Antibody Fv variants against a BrnT family toxin

The site on this bacterial BrnT family toxin poses a mixed chemical problem. Hydrophobic side chains lie among acidic ones, on strands and loops that also expose polar backbone. A binder has to cover this surface while making up for the water that the polar groups lose.

Target sequence: MEYKWDETKNEANIRKHKIDFSDVPAVFKGAMLIDYADRFDYGEDRWIGMGLLYGIVVVVVFTEPGEDTLRIISARKGVATEAESFGYG

Starting Fv: VH: QVQLVQSGAEVKKPGASVKVSCKAFGYLSKNYYIHWVRQAPGQGLEWVGWIHPKPGLTNYAQKFQGRVTMTRDTSISTAYMELSRLRSDDTAVYYCARLEFSFDLPIKLDYWGQGTMVTVSS VL: DIQMTQSPSSVSASVGDRVTIACRASQSISNNLNWYQQRPGKAPQLLIYAASSLASGVPSRFSGSGSGTDFTLTINSLQPEDFATYYCQQSWSESWTFGGGTKLEIK

The two are predicted to dock like this:
């Protein structure tokens, strides 16, 4: 599995959410709740995943631009209701 | 309506590998997992792991880390589970299973393959 | 790892009886618990999800209860087709663990 992202979006994500996309691959290697989030039927499918980053529930938005390649779009800490749904409430 | 059809029974020697296939018919959703569950003769159910075919993500039970590989071919709606370095206690029926939400139904549905017997003997 | 402990391991009962089967998780799993029925020689089949919700086509004589660590499957007025093995399964974050199973036999 290869992971890609836009470094400008990563810098914004670090500033806003305190999560570096370079740490996010660990989320995809563990237990994960995945949902389909694509609002652009003509484009790349978008997904939302909930998983663990260093024991904290995080929410990751990502796409699959090619076989065995993921593009990270955003990552944030899950709010209390999301953490509860994942089972860390 | 989804149906899962698995490859046929296999007999293997210790140290070999086995690759079991699970083909889905009647696809209804973009979001699904294919779980693999095994059952040794006379024993309970044991989870091996899952694959999410698209996006292509996997998660393996700790017991199988380093010995199991799950792959897929989305063009033919088929998932695969490969188990390496087989030993006699890997003898089991291997099931693929899919649980999904149905947007048109208020109740959760499950789909299971018929099972694939894998026998490991000297 | 979350351990699931089922009890009893087997039950003998008659048609028309009420049976309860217990399942305990090693840590809180909220309501992330499924129950499966497996008939001899068949794949498992989902009975209950989210601790208490009936899966599609499951008769109302089956019910589930519990939250946190302690869960119960109840079968009211047993029918001949209910003699099978029952498994609880935690579904926390789609990382499954099964209980050891409870075999329900006709007596």
């Amino acid at each position: 599995m290869e992971y890609k992202w836009d470094e400008t979006k990563n810098e914004a994500n670090i500033r806003k959410h305190k999560i570096d996309f370079s740490d996010v691959p660990a989320v995809f290697k563990g237990a994960m709740l995945i949902d389909y989030a694509d609002r652009f039927d003509y484009g790349e499918d978008r997904w939302i995943g909930m998983g663990l980053l260093y024991g904290i529930v995080v929410v990751v938005v990502f796409t699959e631009p090619g076989e065995d390649t993921l593009r990270i779009i955003s990552a944030r800490k899950g709010v209390a209701t999301e953490a509860e749904s994942f089972g860390y409430g | 309506q989804v149906q899962l059809v698995q490859s046929g029974a296999e007999v293997k020697k210790p140290g070999a590998s086995v690759k079991v296939s699970c083909k889905a018919f009647g696809y209804l959703s973009k979001n699904y997992y294919i779980h693999w569950v095994r059952q040794a003769p006379g024993q309970g159910l044991e989870w091996v792991g899952w694959i999410h075919p698209k996006p292509g993500l996997t998660n393996y039970a700790q017991k199988f880390q380093g010995r199991v590989t799950m792959t897929r071919d989305t063009s033919i709606s088929t998932a695969y589970m490969e188990l390496s370095r087989l030993r006699s206690d890997d003898t089991a029926v291997y099931y693929c299973a899919r649980l999904e939400f149905s947007f048109d139904l208020p109740i959760k549905l499950d789909y299971w393959g018929q099972g694939t017997m894998v026998t490991v003997s000297s | 790892d979350i351990q699931m402990t089922q009890s009893p391991s087997s039950v003998s009962a008659s048609v028309g009886d009420r049976v309860t089967i217990a399942c305990r998780a090693s840590q809180s799993i909220s309501n992330n618990l499924n129950w499966y029925q497996q008939r001899p020689g068949k794949a498992p089949q989902l009975l209950i999800y989210a601790a208490s919700s009936l899966a599609s086509g499951v008769p109302s004589r089956f019910s589930g209860s519990g939250s946190g660590t302690d869960f119960t499957l109840t079968i009211n007025s047993l029918q001949p087709e209910d003699f099978a093995t029952y498994y609880c399964q935690q579904s926390w974050s789609e990382s499954w663990t099964f209980g050891g199973g409870t075999k329900l036999e006709i007596k």

All structures and binding changes here are computed predictions, not laboratory measurements. Heavy and light chain residues carry the prefixes H: and L:, target residues carry none, and numbering is sequential along each chain. Each trial mutates the incumbent, the best design so far, and is compared with it.

In the starting model, H:N31 and H:Y33 of CDR-H1 hydrogen-bond to the target backbone around I34. CDR-H2 covers a hydrophobic patch formed by F28, M32, I34, W47 and F62, and the framework residue H:R72 pairs with E64 and D68.

Trial 1, H:H52W, is predicted to impair binding severely. The CDR-H2 histidine rests against I34 and W47, whereas the variant has no reliable pose. The larger indole may not fit between them.

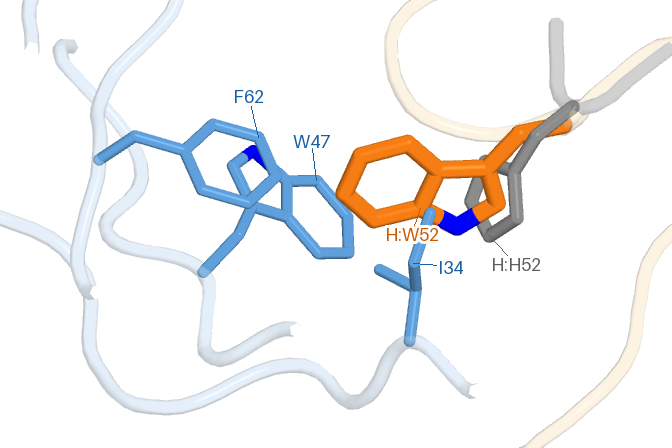
H:H52W beside I34, W47 and F62, with the old side chain gray, the new one orange and target residues blue. Dashes in these pictures mark polar contacts in a single prediction; a bond that most other predictions lack is treated as absent in the text.

Trial 2, H:P55V, is strongly disfavored by the calculation. This CDR-H2 proline touches W47, F62 and E64, and with valine the complex cannot be placed with confidence. Valine is also nonpolar, so its shape, branched next to the backbone, may be the difficulty.

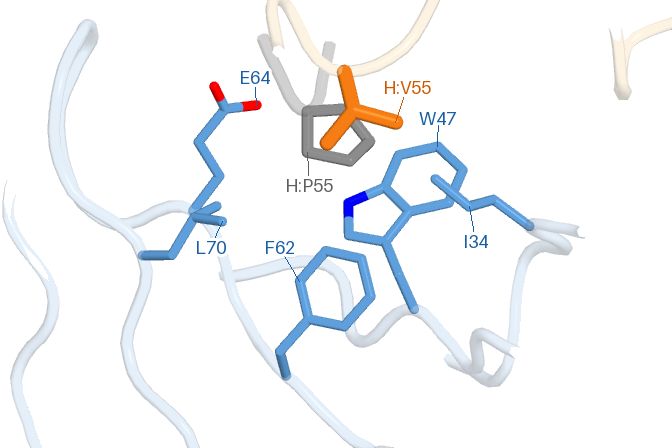
H:P55V with I34, W47, F62, E64 and L70.

In trial 3, H:P55D/H:L57I, the modelled interaction gets much weaker, and no dependable pose emerges. Aspartate would bring a negative charge near E64 and two aromatic rings, while isoleucine would reshape the contact with F28, I34 and F62. Either could be responsible.

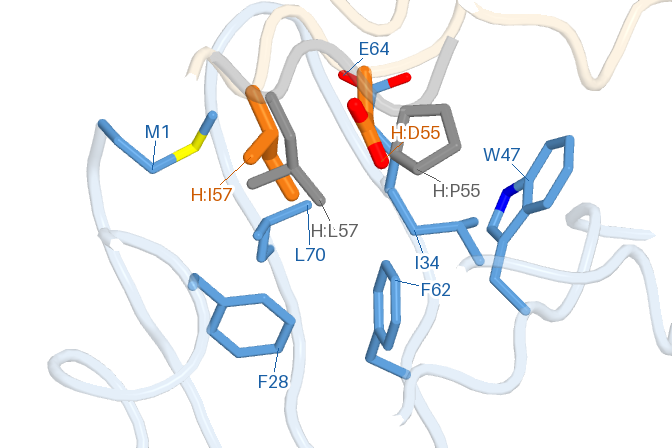
H:P55D/H:L57I laid onto the earlier pose, near F28, I34, W47, F62 and E64.

Trial 4, L:S93F, is predicted to improve binding. The CDR-L3 serine only grazes A31. Phenylalanine reaches A31, L33, G51, L52, V57 and F86, and its backbone hydrogen-bonds to that of M32. Added nonpolar burial plausibly explains the gain, and this variant becomes the incumbent.

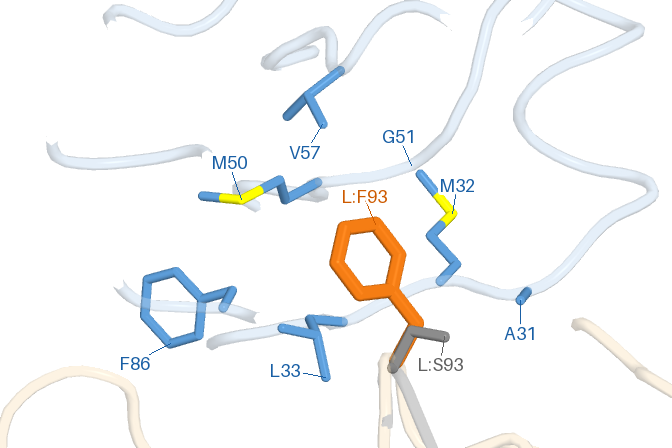
L:S93F among A31, M32, L33, V57 and F86.

Trial 5, L:S95P, is predicted to boost binding greatly. The serine scarcely meets A31, and proline makes no lasting target contact. Elsewhere, H:N31 gains packing with Y36, H:N59 with G30 and H:F101 with D35. Lost are the H:N31 hydrogen bond to D35, the H:K54 salt bridge to E64 and the L:F93 contact with L52. These exchanges do not clearly explain so large a gain; proline may act by stiffening CDR-L3. The incumbent now carries L:S93F/L:S95P.

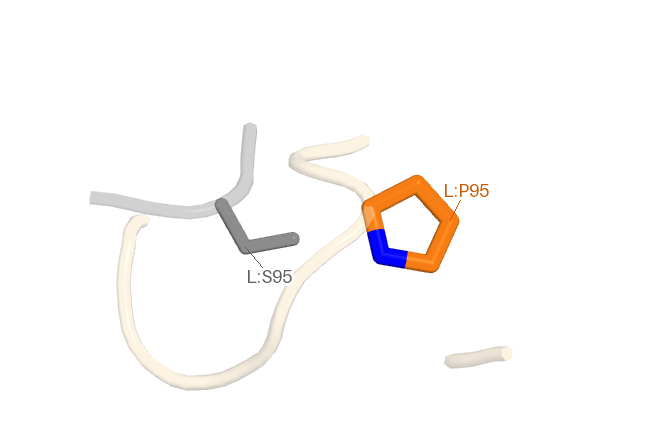
L:S95P with the old binder laid onto the new pose and no target residue near enough to draw.

Trial 6, H:F103H, is predicted to be very harmful. The CDR-H3 phenylalanine lies against L33, D35, I48 and M50, with a hydrogen bond from its backbone to D35. Histidine leaves the pose uncertain, probably because a smaller, polar ring suits this largely hydrophobic patch poorly.

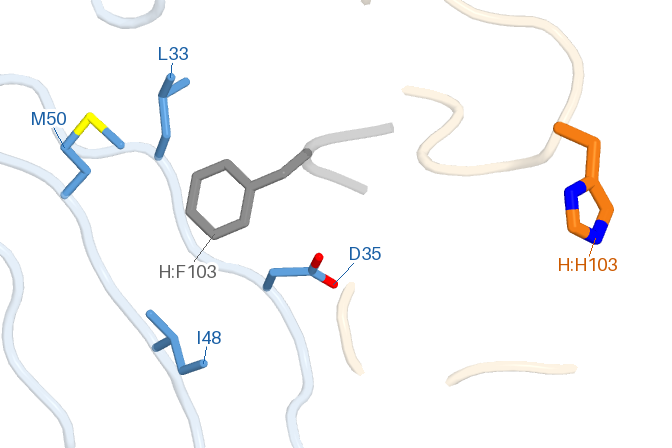
H:F103H laid onto the earlier pose, with L33, D35, I48 and M50.

Trial 7, H:F103M, is heavily disfavored by the calculation. Again no trustworthy pose results. Since methionine is hydrophobic, the patch seems to need the flat, rigid shape of the phenyl ring too.

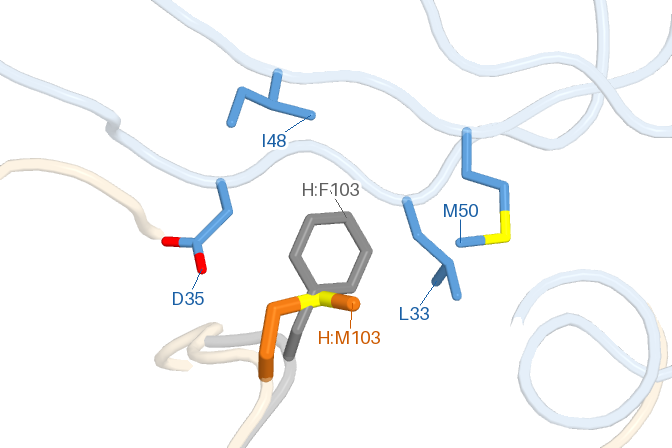
H:F103M laid onto the earlier pose, with L33, D35, I48 and M50.

Trial 8, H:F101P/L:E94P, is predicted to diminish binding sharply. H:F101 spans L33, I34 and D35, while proline only brushes I34. L:E94 touches A31 and hydrogen-bonds through its backbone to Y88, and proline keeps neither contact. H:S102 also loses a hydrogen bond to D35, and a few gains elsewhere do not compensate. Lost packing and altered loop backbones could both contribute.

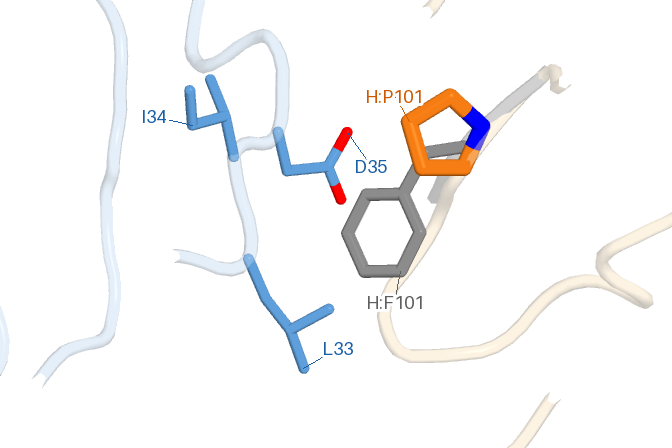
H:F101P beside L33, I34 and D35.

Trial 9, L:W92Y, is predicted to be harmless, with no real gain. Tryptophan runs along E84, S85, F86 and G87, whereas tyrosine meets only G87. The H:K54 salt bridge to E64 returns as the L:E94 bond to Y88 goes. The indole's wider reach appears dispensable, and the incumbent stays.

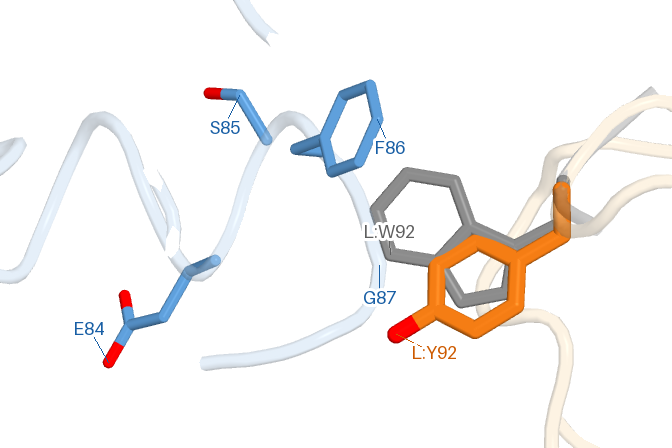
L:W92Y alongside E84, S85, F86 and G87.

With trial 10, H:F101M/L:F93Y, the modelled interaction gets far weaker, and the binder finds no well-defined placement. Methionine removes the ring lying over L33, I34 and D35. Tyrosine adds a hydroxyl to L:F93, which in this incumbent rests on G87 and Y88. The two effects cannot be separated.

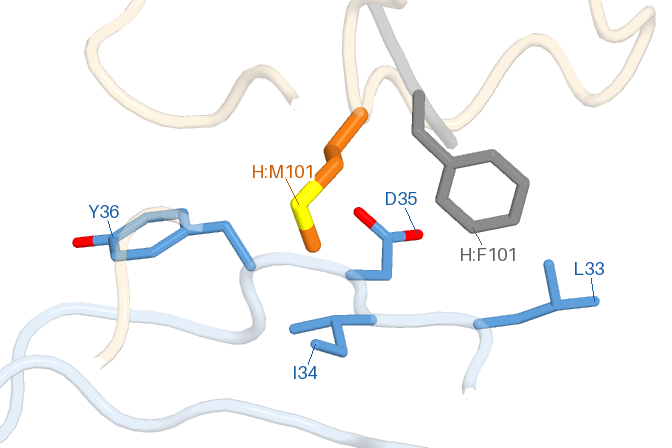
H:F101M laid onto the earlier pose, near L33, I34, D35 and Y36.

Trial 11, H:Y33F, is predicted to impair binding greatly. Tyrosine hydrogen-bonds to the backbone of M32 and I34. Phenylalanine, lacking the hydroxyl, turns up against I14 and K18 instead, and the binder loses contacts with Y36, I34 and E84 elsewhere. The hydroxyl probably helps hold the Fv in register on the strand.

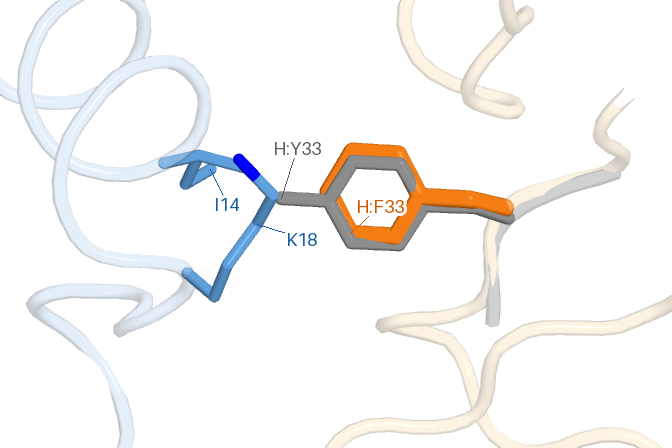
H:Y33F with I14 and K18, the old binder laid onto the new pose.

The calculation strongly disfavors trial 12's pair, H:W50N/H:H52L.

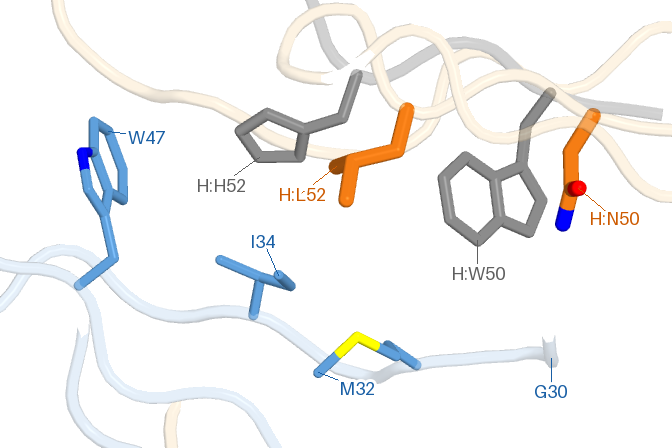
H:W50N/H:H52L near G30, M32, I34 and W47.

Trial 13, L:E94W, is predicted to diminish binding. Tryptophan keeps the contact with A31 but finds no new partner, and the backbone hydrogen bond to Y88 disappears. H:N59 also leaves G30 and H:R72 leaves D68, although H:K54 pairs with E64. The extra bulk may shift the Fv without adding useful packing.

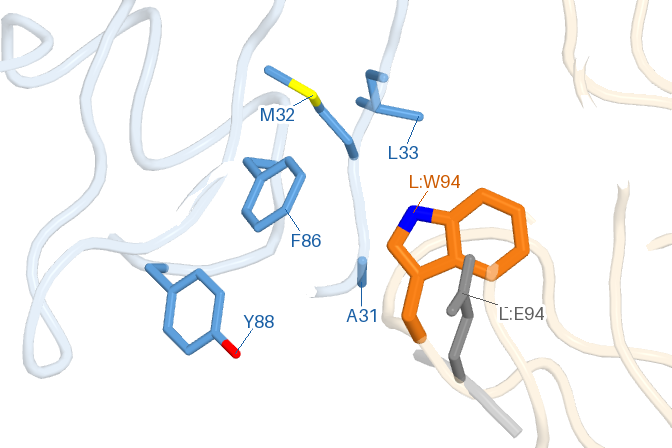
L:E94W with A31, M32, L33, F86 and Y88.

In trial 14, H:N59Q/L:F93D, the modelled interaction becomes much weaker. Glutamine still touches G30, but aspartate gives up the ring's packing on G87 and hardly reaches Y88. Heavy chain contacts with M32, I34 and Y36 also go. The cost of desolvating a carboxylate is one possible cause, though neither mutation is tested alone.

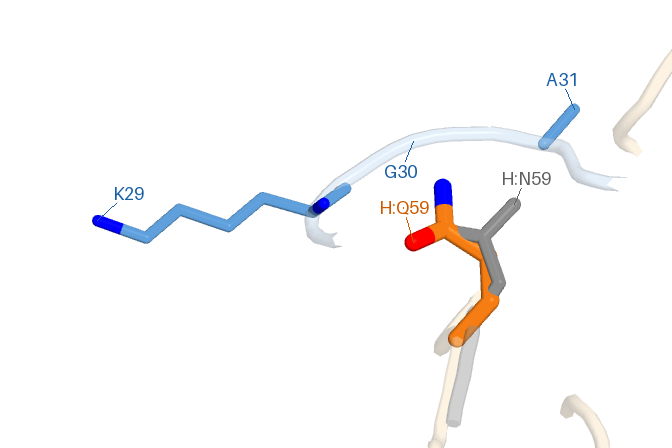
H:N59Q beside K29, G30 and A31.

Trial 15, H:P55L/L:F93S, is favored by the calculation. Leucine keeps proline's contacts with I34, W47, F62 and E64, while the restored serine only skims G87 and Y88. H:K54 now lies on W47 and pairs with E64, and H:L57 trades I34 for L70. H:G56 and H:R72 lose their bonds to E64. Leucine branches farther from the backbone than valine and may fit where valine does not, but the background differs from trial 2 and the gain belongs to the pair. Both mutations enter the incumbent.

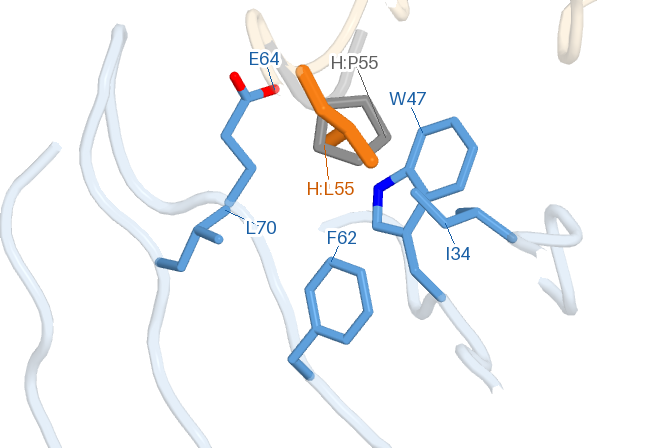
H:P55L with I34, W47, F62, E64 and L70.

Trial 16, H:F103H/L:E94I, is predicted to be highly harmful. Histidine touches D35 but loses L33, I48, M50 and the backbone hydrogen bond, while isoleucine meets A31 as glutamate does. Trial 6 suggests that the histidine is enough to explain the loss.

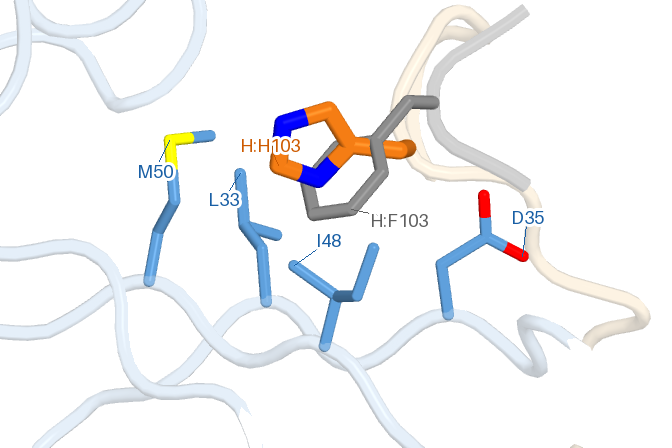
H:F103H with L33, D35, I48 and M50.

The best design overall is that of trial 15, which differs from the start by H:P55L/L:S95P. Its interface is modelled with confidence, and its predicted binding is far better than that of the starting Fv.

Final Fv: VH: QVQLVQSGAEVKKPGASVKVSCKAFGYLSKNYYIHWVRQAPGQGLEWVGWIHPKLGLTNYAQKFQGRVTMTRDTSISTAYMELSRLRSDDTAVYYCARLEFSFDLPIKLDYWGQGTMVTVSS VL: DIQMTQSPSSVSASVGDRVTIACRASQSISNNLNWYQQRPGKAPQLLIYAASSLASGVPSRFSGSGSGTDFTLTINSLQPEDFATYYCQQSWSEPWTFGGGTKLEIK

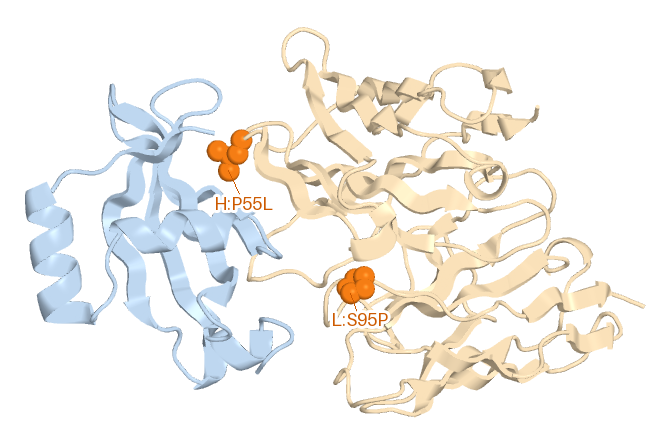
The final complex, with the target pale blue, the binder pale orange and the side chains of H:P55L/L:S95P as orange spheres.

The predictions favor a binder that engages the stretch from M32 to D35 with hydrogen bonds and covers the hydrophobic surface on either side. H:Y33 needs its hydroxyl to reach the target backbone, alongside H:N31. H:F103 needs a nonpolar ring against L33, I48 and M50. H:W50 and H:F101 are probably best kept aromatic, though each is changed only in a pair. Near I34, W47 and F62, the favored arrangement is a compact H:H52 with nonpolar H:L55 and H:L57, while H:K54 and H:R72 meet the acidic E64, E67 and D68.

In CDR-L3, the calculation favors H:-chain packing supported by L:P95, despite that proline's lack of steady target contact, and accepts tyrosine in place of L:W92. L:F93 is predicted to help the starting design, but the best one does without it. The substitutions to avoid are tryptophan in place of H:H52 or L:E94, valine and possibly aspartate in place of H:P55, phenylalanine in place of H:Y33, and histidine or methionine in place of H:F103. The pair H:W50N/H:H52L also belongs here: it leaves no reliable pose, probably because it removes both rings covering M32 and I34.